Interviewer: A tryptophan sits in a loop of this site, beside strands rich in tyrosine. It belongs to Spore-associated protein A from Actinoplanes, possibly one domain of it.

The target sequence is: MLKTRIGAAAVALAAGVTTIATGSAPAIAADVNPYSASAICGSGYSVIDKQVSEGEYYMYLLYNSSNGKNCAVTLKQANLGTKTLTDVYLIGQKNAGAAEDYGKFEYYAGPVYLYAPNECIQWGGFATVGGSTYYYNSPWEHCG

The starting design, a 79-residue minibinder, is: MKIELKNVKRKLPGYDDSGTEVPLKILKSTADDGEVRFLATLGNDLFFWEADDPENSEFSGDTPVYEEIVEVAKEVFEQ

This is the structural model for those sequences.
Amino acid sequence: MLKTRIGAAAVALAAGVTTIATGSAPAIAADVNPYSASAICGSGYSVIDKQVSEGEYYMYLLYNSSNGKNCAVTLKQANLGTKTLTDVYLIGQKNAGAAEDYGKFEYYAGPVYLYAPNECIQWGGFATVGGSTYYYNSPWEHCG
Amino acid sequence: MKIELKNVKRKLPGYDDSGTEVPLKILKSTADDGEVRFLATLGNDLFFWEADDPENSEFSGDTPVYEEIVEVAKEVFEQ
């Protein structure tokens, strides 16, 4: 059986629209992920960064000042409800280590958490659309 | 899943032609069923491959740099 944890290759672009079809009339529904990164990461986490590739992914970095942890989530923006290869990670520059969640997911990868006080992190991941994988990998940032 | 991170410095022709060693981070992920996967970051480039099938890999960087990164991962994790 194919494991659900692989992906690659990146292009980034932006824009998404929620369209909910009501009744029986045909409507063109845009793929809008119904999940919230804040709800996924949990109480106390607020978005501090995001990377948007419209039609492919919205990636979020969140921070909880009460526990000092970072949280990251990749929200798919295509193929919602269908398992496609999706990834999210956090990597510390010094001693914090790393966290990753990847596999074939219907809606999102994550949450992943990393406690990295006084240390820069790198975050990112990918989503798969149309046989191609779209990546983001941040610079070293959020250093304290 | 179990995660191991290695921080290394290597000369990577095709990425940095100055001959200077550049920092490279390689993440080894072992799933509960024992499958091993690698993710490496280098600047803005991302490289991802299964340990059992590195030739059928995915990456955002250049192929020669990828091939060298795979060899570095073998060196630093297999020892």

What are we judging by?

Designer: Computed structures and computed assessments of the interface, so nothing here is measured.

Interviewer: Do R37E and L42Y together help or hurt?

Designer: They hurt predicted binding badly. The binder's R37, on strand 3, lies against target Y102, while L42 has no steady contact. The mutant can't be placed reliably on the target. Reversing a charge near the target's acidic E100 may be responsible, but the mutations aren't separated.

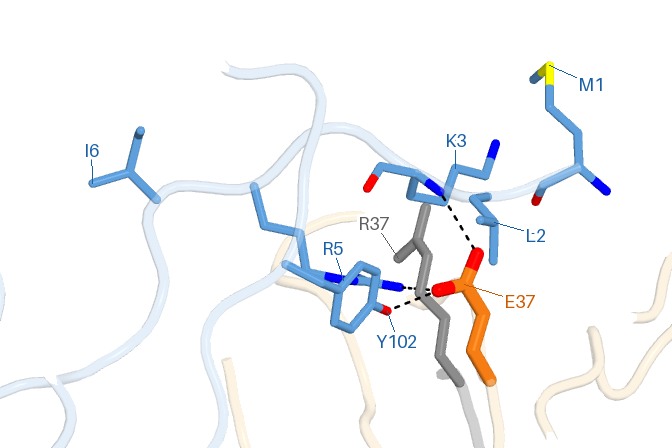
R37E, with the old side chain in gray, the new one in orange, and target residues including I6 and Y102 in blue. In every panel, a dashed line is a polar contact in that particular model; only those that persist from model to model count as bonds in the text.

Interviewer: Can the I3Y mutant out-bind the starting design?

Designer: No, it's predicted to fall short. On the binder's first strand, I3 touches target A98. Tyrosine instead reaches A99 and E100, hydrogen-bonding to the E100 backbone. Contacts also appear elsewhere, so the list of contacts doesn't explain the loss.

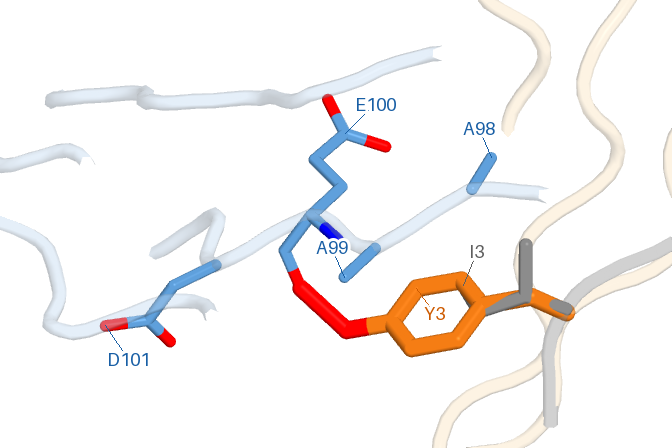
I3Y beside target A98, A99 and E100.

Interviewer: What's the verdict on L5W, R37K and S60R?

Designer: Unfavourable, with weaker predicted binding. Binder W5 still meets target G97, and K37 still meets Y102. Loop residue 60 loses its faint touch on target Y135, and the whole binder shifts. The bulky tryptophan could be forcing that move, though any of the three may contribute.

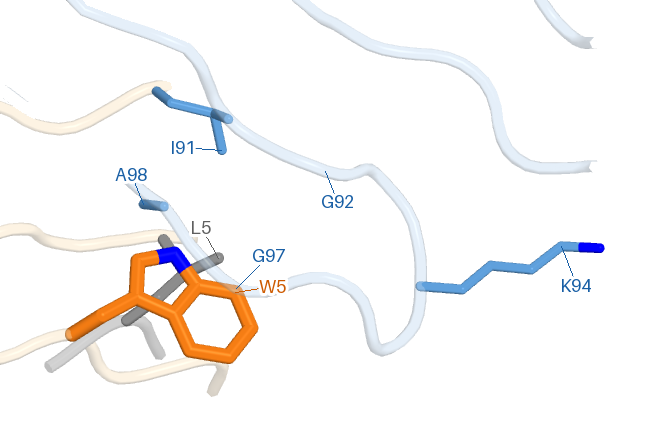
L5W near target I91, G97 and A98.

Interviewer: How would binding shift with E35Y, L42W and E58M?

Designer: It would likely weaken. Binder positions 35 and 42 have no steady hold on the target before or after. On strand 5, E58 hydrogen-bonds to target T133, whereas methionine just rests against T133 and F126. Losing that bond could matter, as could adding aromatics with no partner.

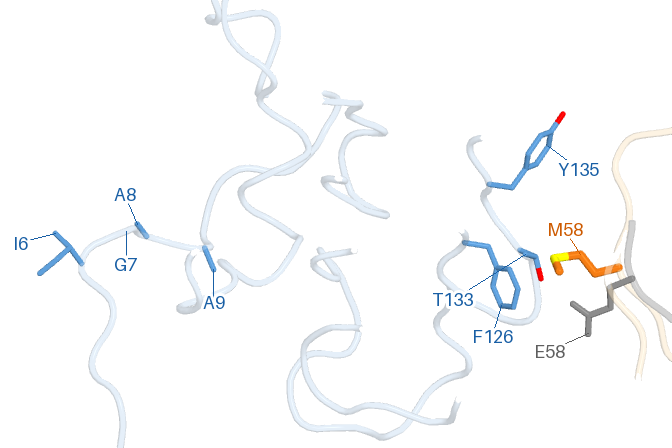
E58M near target F126, T133 and Y135.

Interviewer: Does F48K help or hurt?

Designer: It hurts, by prediction. F48, on binder strand 4, nestles against target I6, Y102 and F126. Lysine keeps the aromatic neighbours and forms a salt bridge with target E100, but loses I6. That bridge apparently can't repay replacing a flat, hydrophobic ring with a flexible, charged chain.

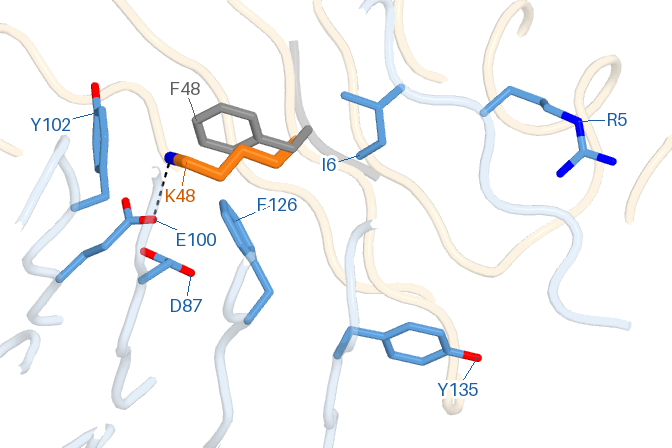
F48K among target I6, E100, Y102 and F126.

Interviewer: Can a mutant with M1Q and E58R out-bind the starting design?

Designer: Yes, in the model it can, and both mutations carry forward. The binder's M1 leans on target Y102, while glutamine hydrogen-bonds to D101 and the Y102 backbone. R58 lies against target T133 in place of the glutamate's hydrogen bond. Meanwhile, target E100 trades its hydrogen bond with binder S29 for a salt bridge with binder R37. This comparison alone can't divide the credit.

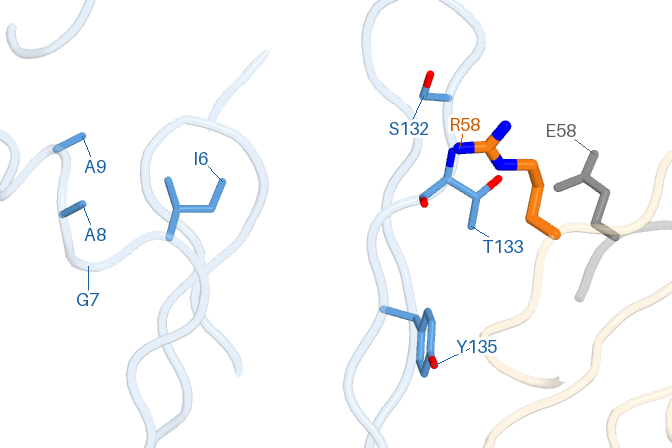
E58R near target S132, T133 and Y135.

Interviewer: What's the verdict on L27A?

Designer: Strongly unfavourable, with much weaker predicted binding than the best design so far. L27, on binder strand 2, covers target I91, A98 and E100. Alanine is too short to keep hold of them, and the binder's R37 salt bridge goes too. Contacts gained elsewhere don't compensate, which suggests this hydrophobic patch needs filling.

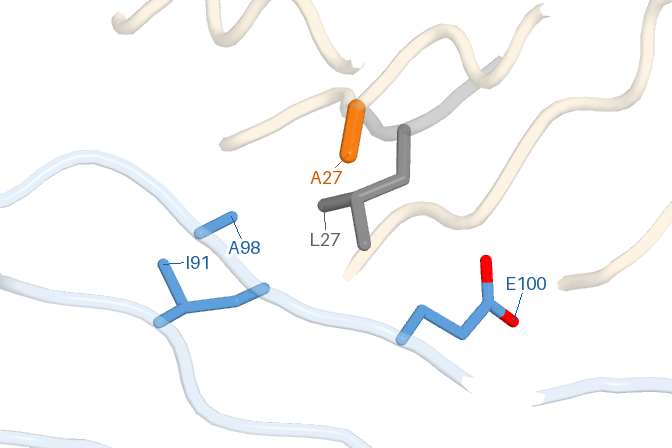
L27A facing target I91, A98 and E100.

Interviewer: How would binding shift if the binder took R58E?

Designer: It would likely weaken. This restores the original glutamate while keeping Q1, so arginine evidently contributes. Both side chains touch target T133, leaving the reason unclear from contacts. Arginine's length or positive charge may suit this region better.

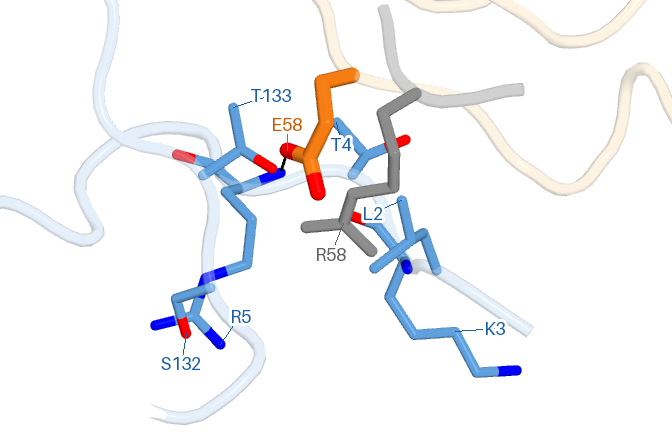
R58E beside target S132 and T133.

Interviewer: Does K25Y help or hurt?

Designer: It's predicted to help, and Y25 stays. On binder strand 2, K25 touches target I91, Q93 and W140, the loop tryptophan, and hydrogen-bonds to the G92 and Q93 backbone. Tyrosine keeps Q93, including that bond, and W140. It gains no partner, so I'd infer that a rigid ring sits better against tryptophan than a mobile lysine does.

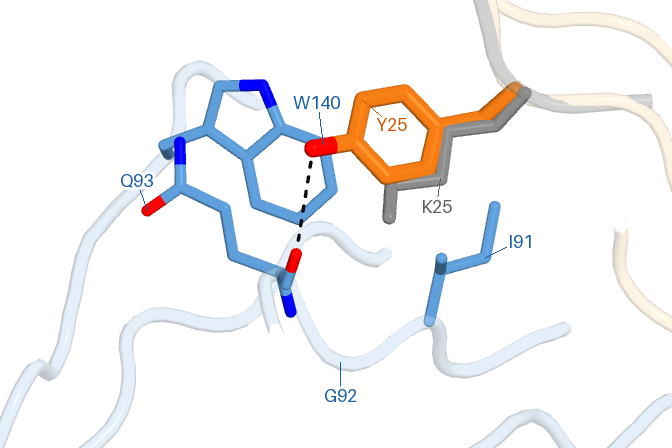
K25Y beside target Q93 and W140.

Interviewer: Can a mutant with L5I and L27F out-bind the best design so far?

Designer: No, the prediction has it falling far short. Binder L5 spans target I91, G97 and A98, but isoleucine retains only A98. F27 keeps I91 and A98 and adds E100. Elsewhere, binder Y25 no longer rests against target Q93, and binder E50 loses its hydrogen bond to Y102. Altered branching at 5, extra bulk at 27, or both may disturb the fit.

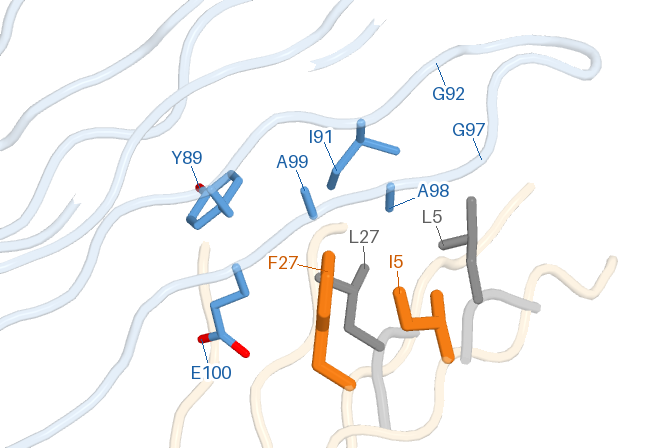
L27F and L5I around target I91, G97, A98 and E100.

Interviewer: What's the verdict on L46A, E50T and F59R?

Designer: Neutral. Predicted binding is about unchanged, and they aren't kept. On binder strand 4, position 46 trades target Y89 and Y135 for N137, and position 50 loses its bond to Y102. On strand 5, position 59 lets go of T133 and Y135. New contacts may offset this, including binder F48 with target Y89 and a hydrogen bond from binder R58 to T133.

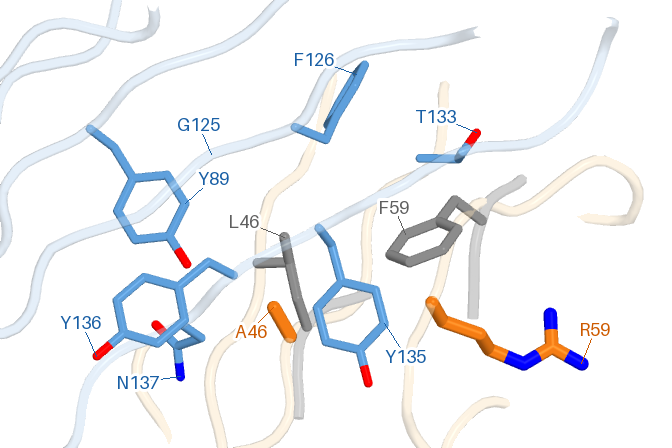
L46A and F59R near target Y89, T133, Y135 and N137.

Interviewer: How would binding shift with L27Y, S29N and N44Q?

Designer: It would likely weaken sharply. Binder Y27 keeps target I91 and hydrogen-bonds to E100, but leaves A98. Position 29 only grazes E100 either way. In a binder loop, N44 bonds to the target's N137 backbone, while the longer glutamine touches P139 instead. Binder L5 also loses A98, and Y25 its bond to Q93. Crowding by a ring at 27 is plausible, though not isolated.

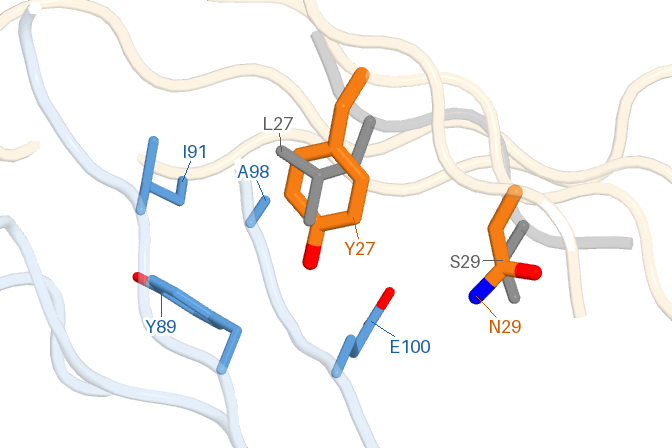
L27Y and S29N near target I91, A98 and E100.

Interviewer: Do L27I, R37K and L39F help or hurt?

Designer: They hurt predicted binding a great deal. Binder I27 retains target I91 and A98. K37 stays against Y102 but lacks arginine's salt bridge to E100. On binder strand 3, L39 touches target Y89, and phenylalanine spreads onto D87 and F126 as well. Binder E50 loses its bond to Y102. The missing bridge and the extra bulk are both suspects.

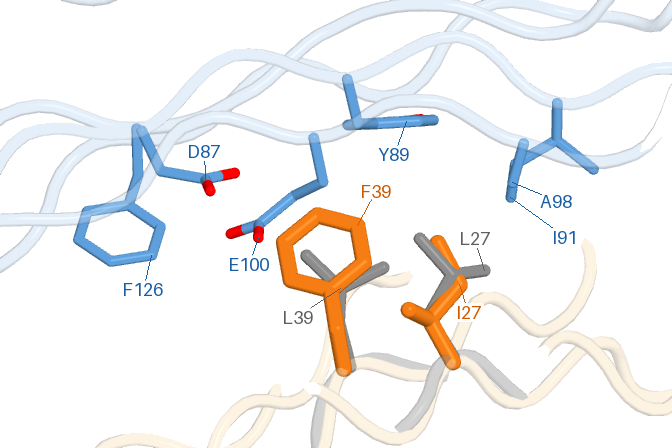
L27I and L39F near target D87, Y89, I91 and F126.

Interviewer: Can a mutant with L5Q and T41H out-bind the best design so far?

Designer: No, it's predicted to fall far short, with no trustworthy placement on the target. Binder L5 covers the nonpolar patch of target I91, G97 and A98, which polar glutamine may suit poorly. T41, on strand 3, fits against target Y89, Q122 and N137 and hydrogen-bonds to Q122. Histidine may be too large there. Either change could be responsible.

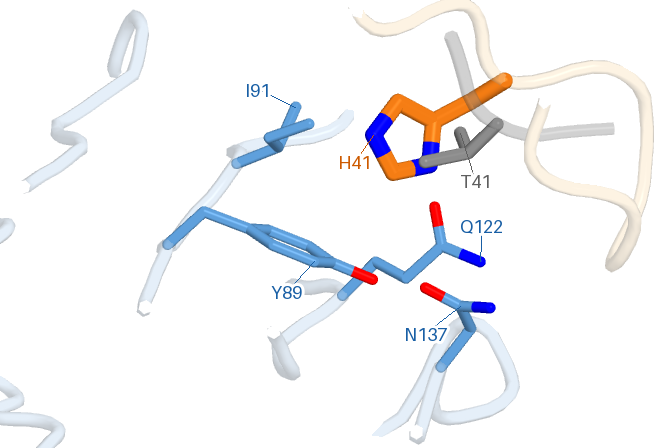
T41H among target Y89, Q122 and N137.

Interviewer: What's the verdict on L27I alone?

Designer: Neutral, with predicted binding essentially the same, so leucine stays. Isoleucine keeps target I91 and A98 and picks up E100, which binder I3 releases. A similarly sized aliphatic side chain seems to serve. That points to R37K, L39F or the combination as the trouble in the earlier mutant containing L27I.

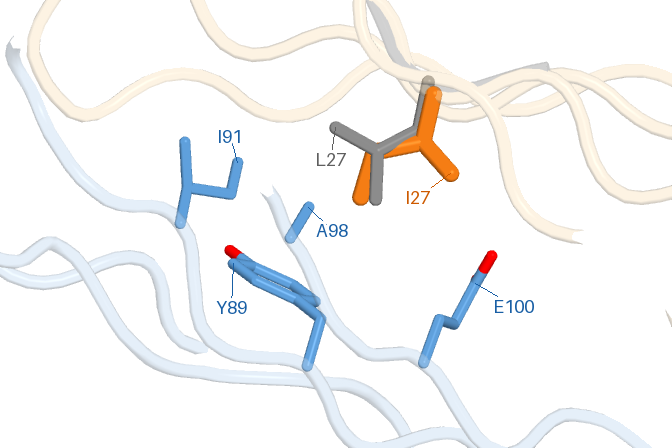
L27I facing target I91, A98 and E100.

Interviewer: How would binding shift with L12I, A31K and F59Y?

Designer: It would probably strengthen, and all three carry forward. Binder loop position 12 has no steady target contact either way. On strand 2, K31 just brushes target Y102, which alanine doesn't reach. F59 rests against target T133 and Y135, whereas Y59 hydrogen-bonds to Y135 through its backbone, so the new hydroxyl doesn't explain that bond. Binder L39 gains target E100 and L46 gains G125, while G43 loses its bond to Q122. The benefit may come from a subtle reseating, with no single mutation earning the credit.

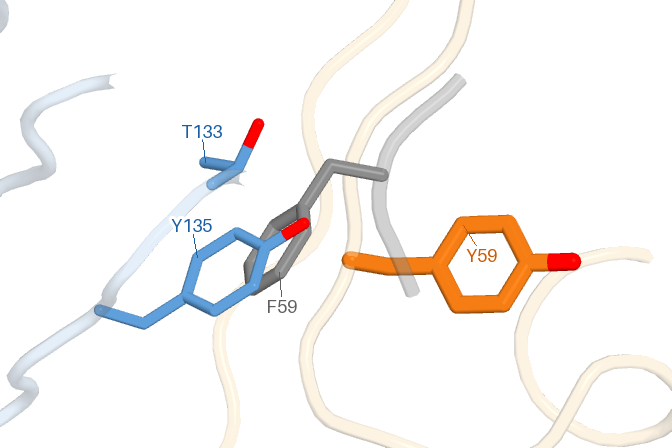
F59Y beside target T133 and Y135.

Interviewer: Which design comes out best overall?

Designer: That one, carrying M1Q, L12I, K25Y, A31K, E58R and F59Y. It's predicted to bind far better than the start, with a confidently modelled interface.

Its sequence is: QKIELKNVKRKIPGYDDSGTEVPLYILKSTKDDGEVRFLATLGNDLFFWEADDPENSRYSGDTPVYEEIVEVAKEVFEQ

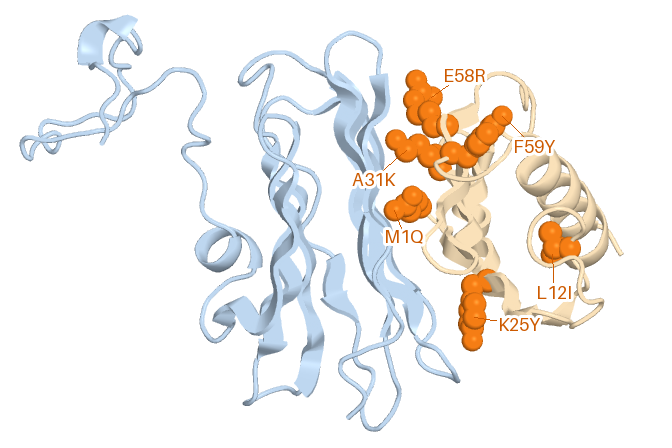
The final complex, with the target in pale blue, the binder in pale orange, and side chains that differ from the start as orange spheres.

Interviewer: So what does this target want from a binder?

Designer: The predictions favor a binder that lays well-fitted hydrophobic side chains across the target's strands. The clearest preferences are leucine or isoleucine at binder 27 over target I91 and A98, tyrosine at 25 against Q93 and W140, phenylalanine at 48 against Y102 and F126, and arginine at 58 by T133.

The best model also has binder I3 against target A99 and E100, L5 over G97 and A98, R37 against Y102, and L39 and L46 on Y89, though L46 can be replaced in one combination without predicted loss. Binder T41 hydrogen-bonds to target Q122, and the binder's backbone bonds to N137 from positions 43 and 45 and to Y135 from 59.

The predictions argue against alanine at 27, lysine at 48, tyrosine at 3 and glutamate at 58. Rings at 27 and substitutions at 5, 37, 39 or 41 also warrant caution, though these appear only in combinations. Throughout, the fit of a side chain seems to matter more than how many neighbours it touches.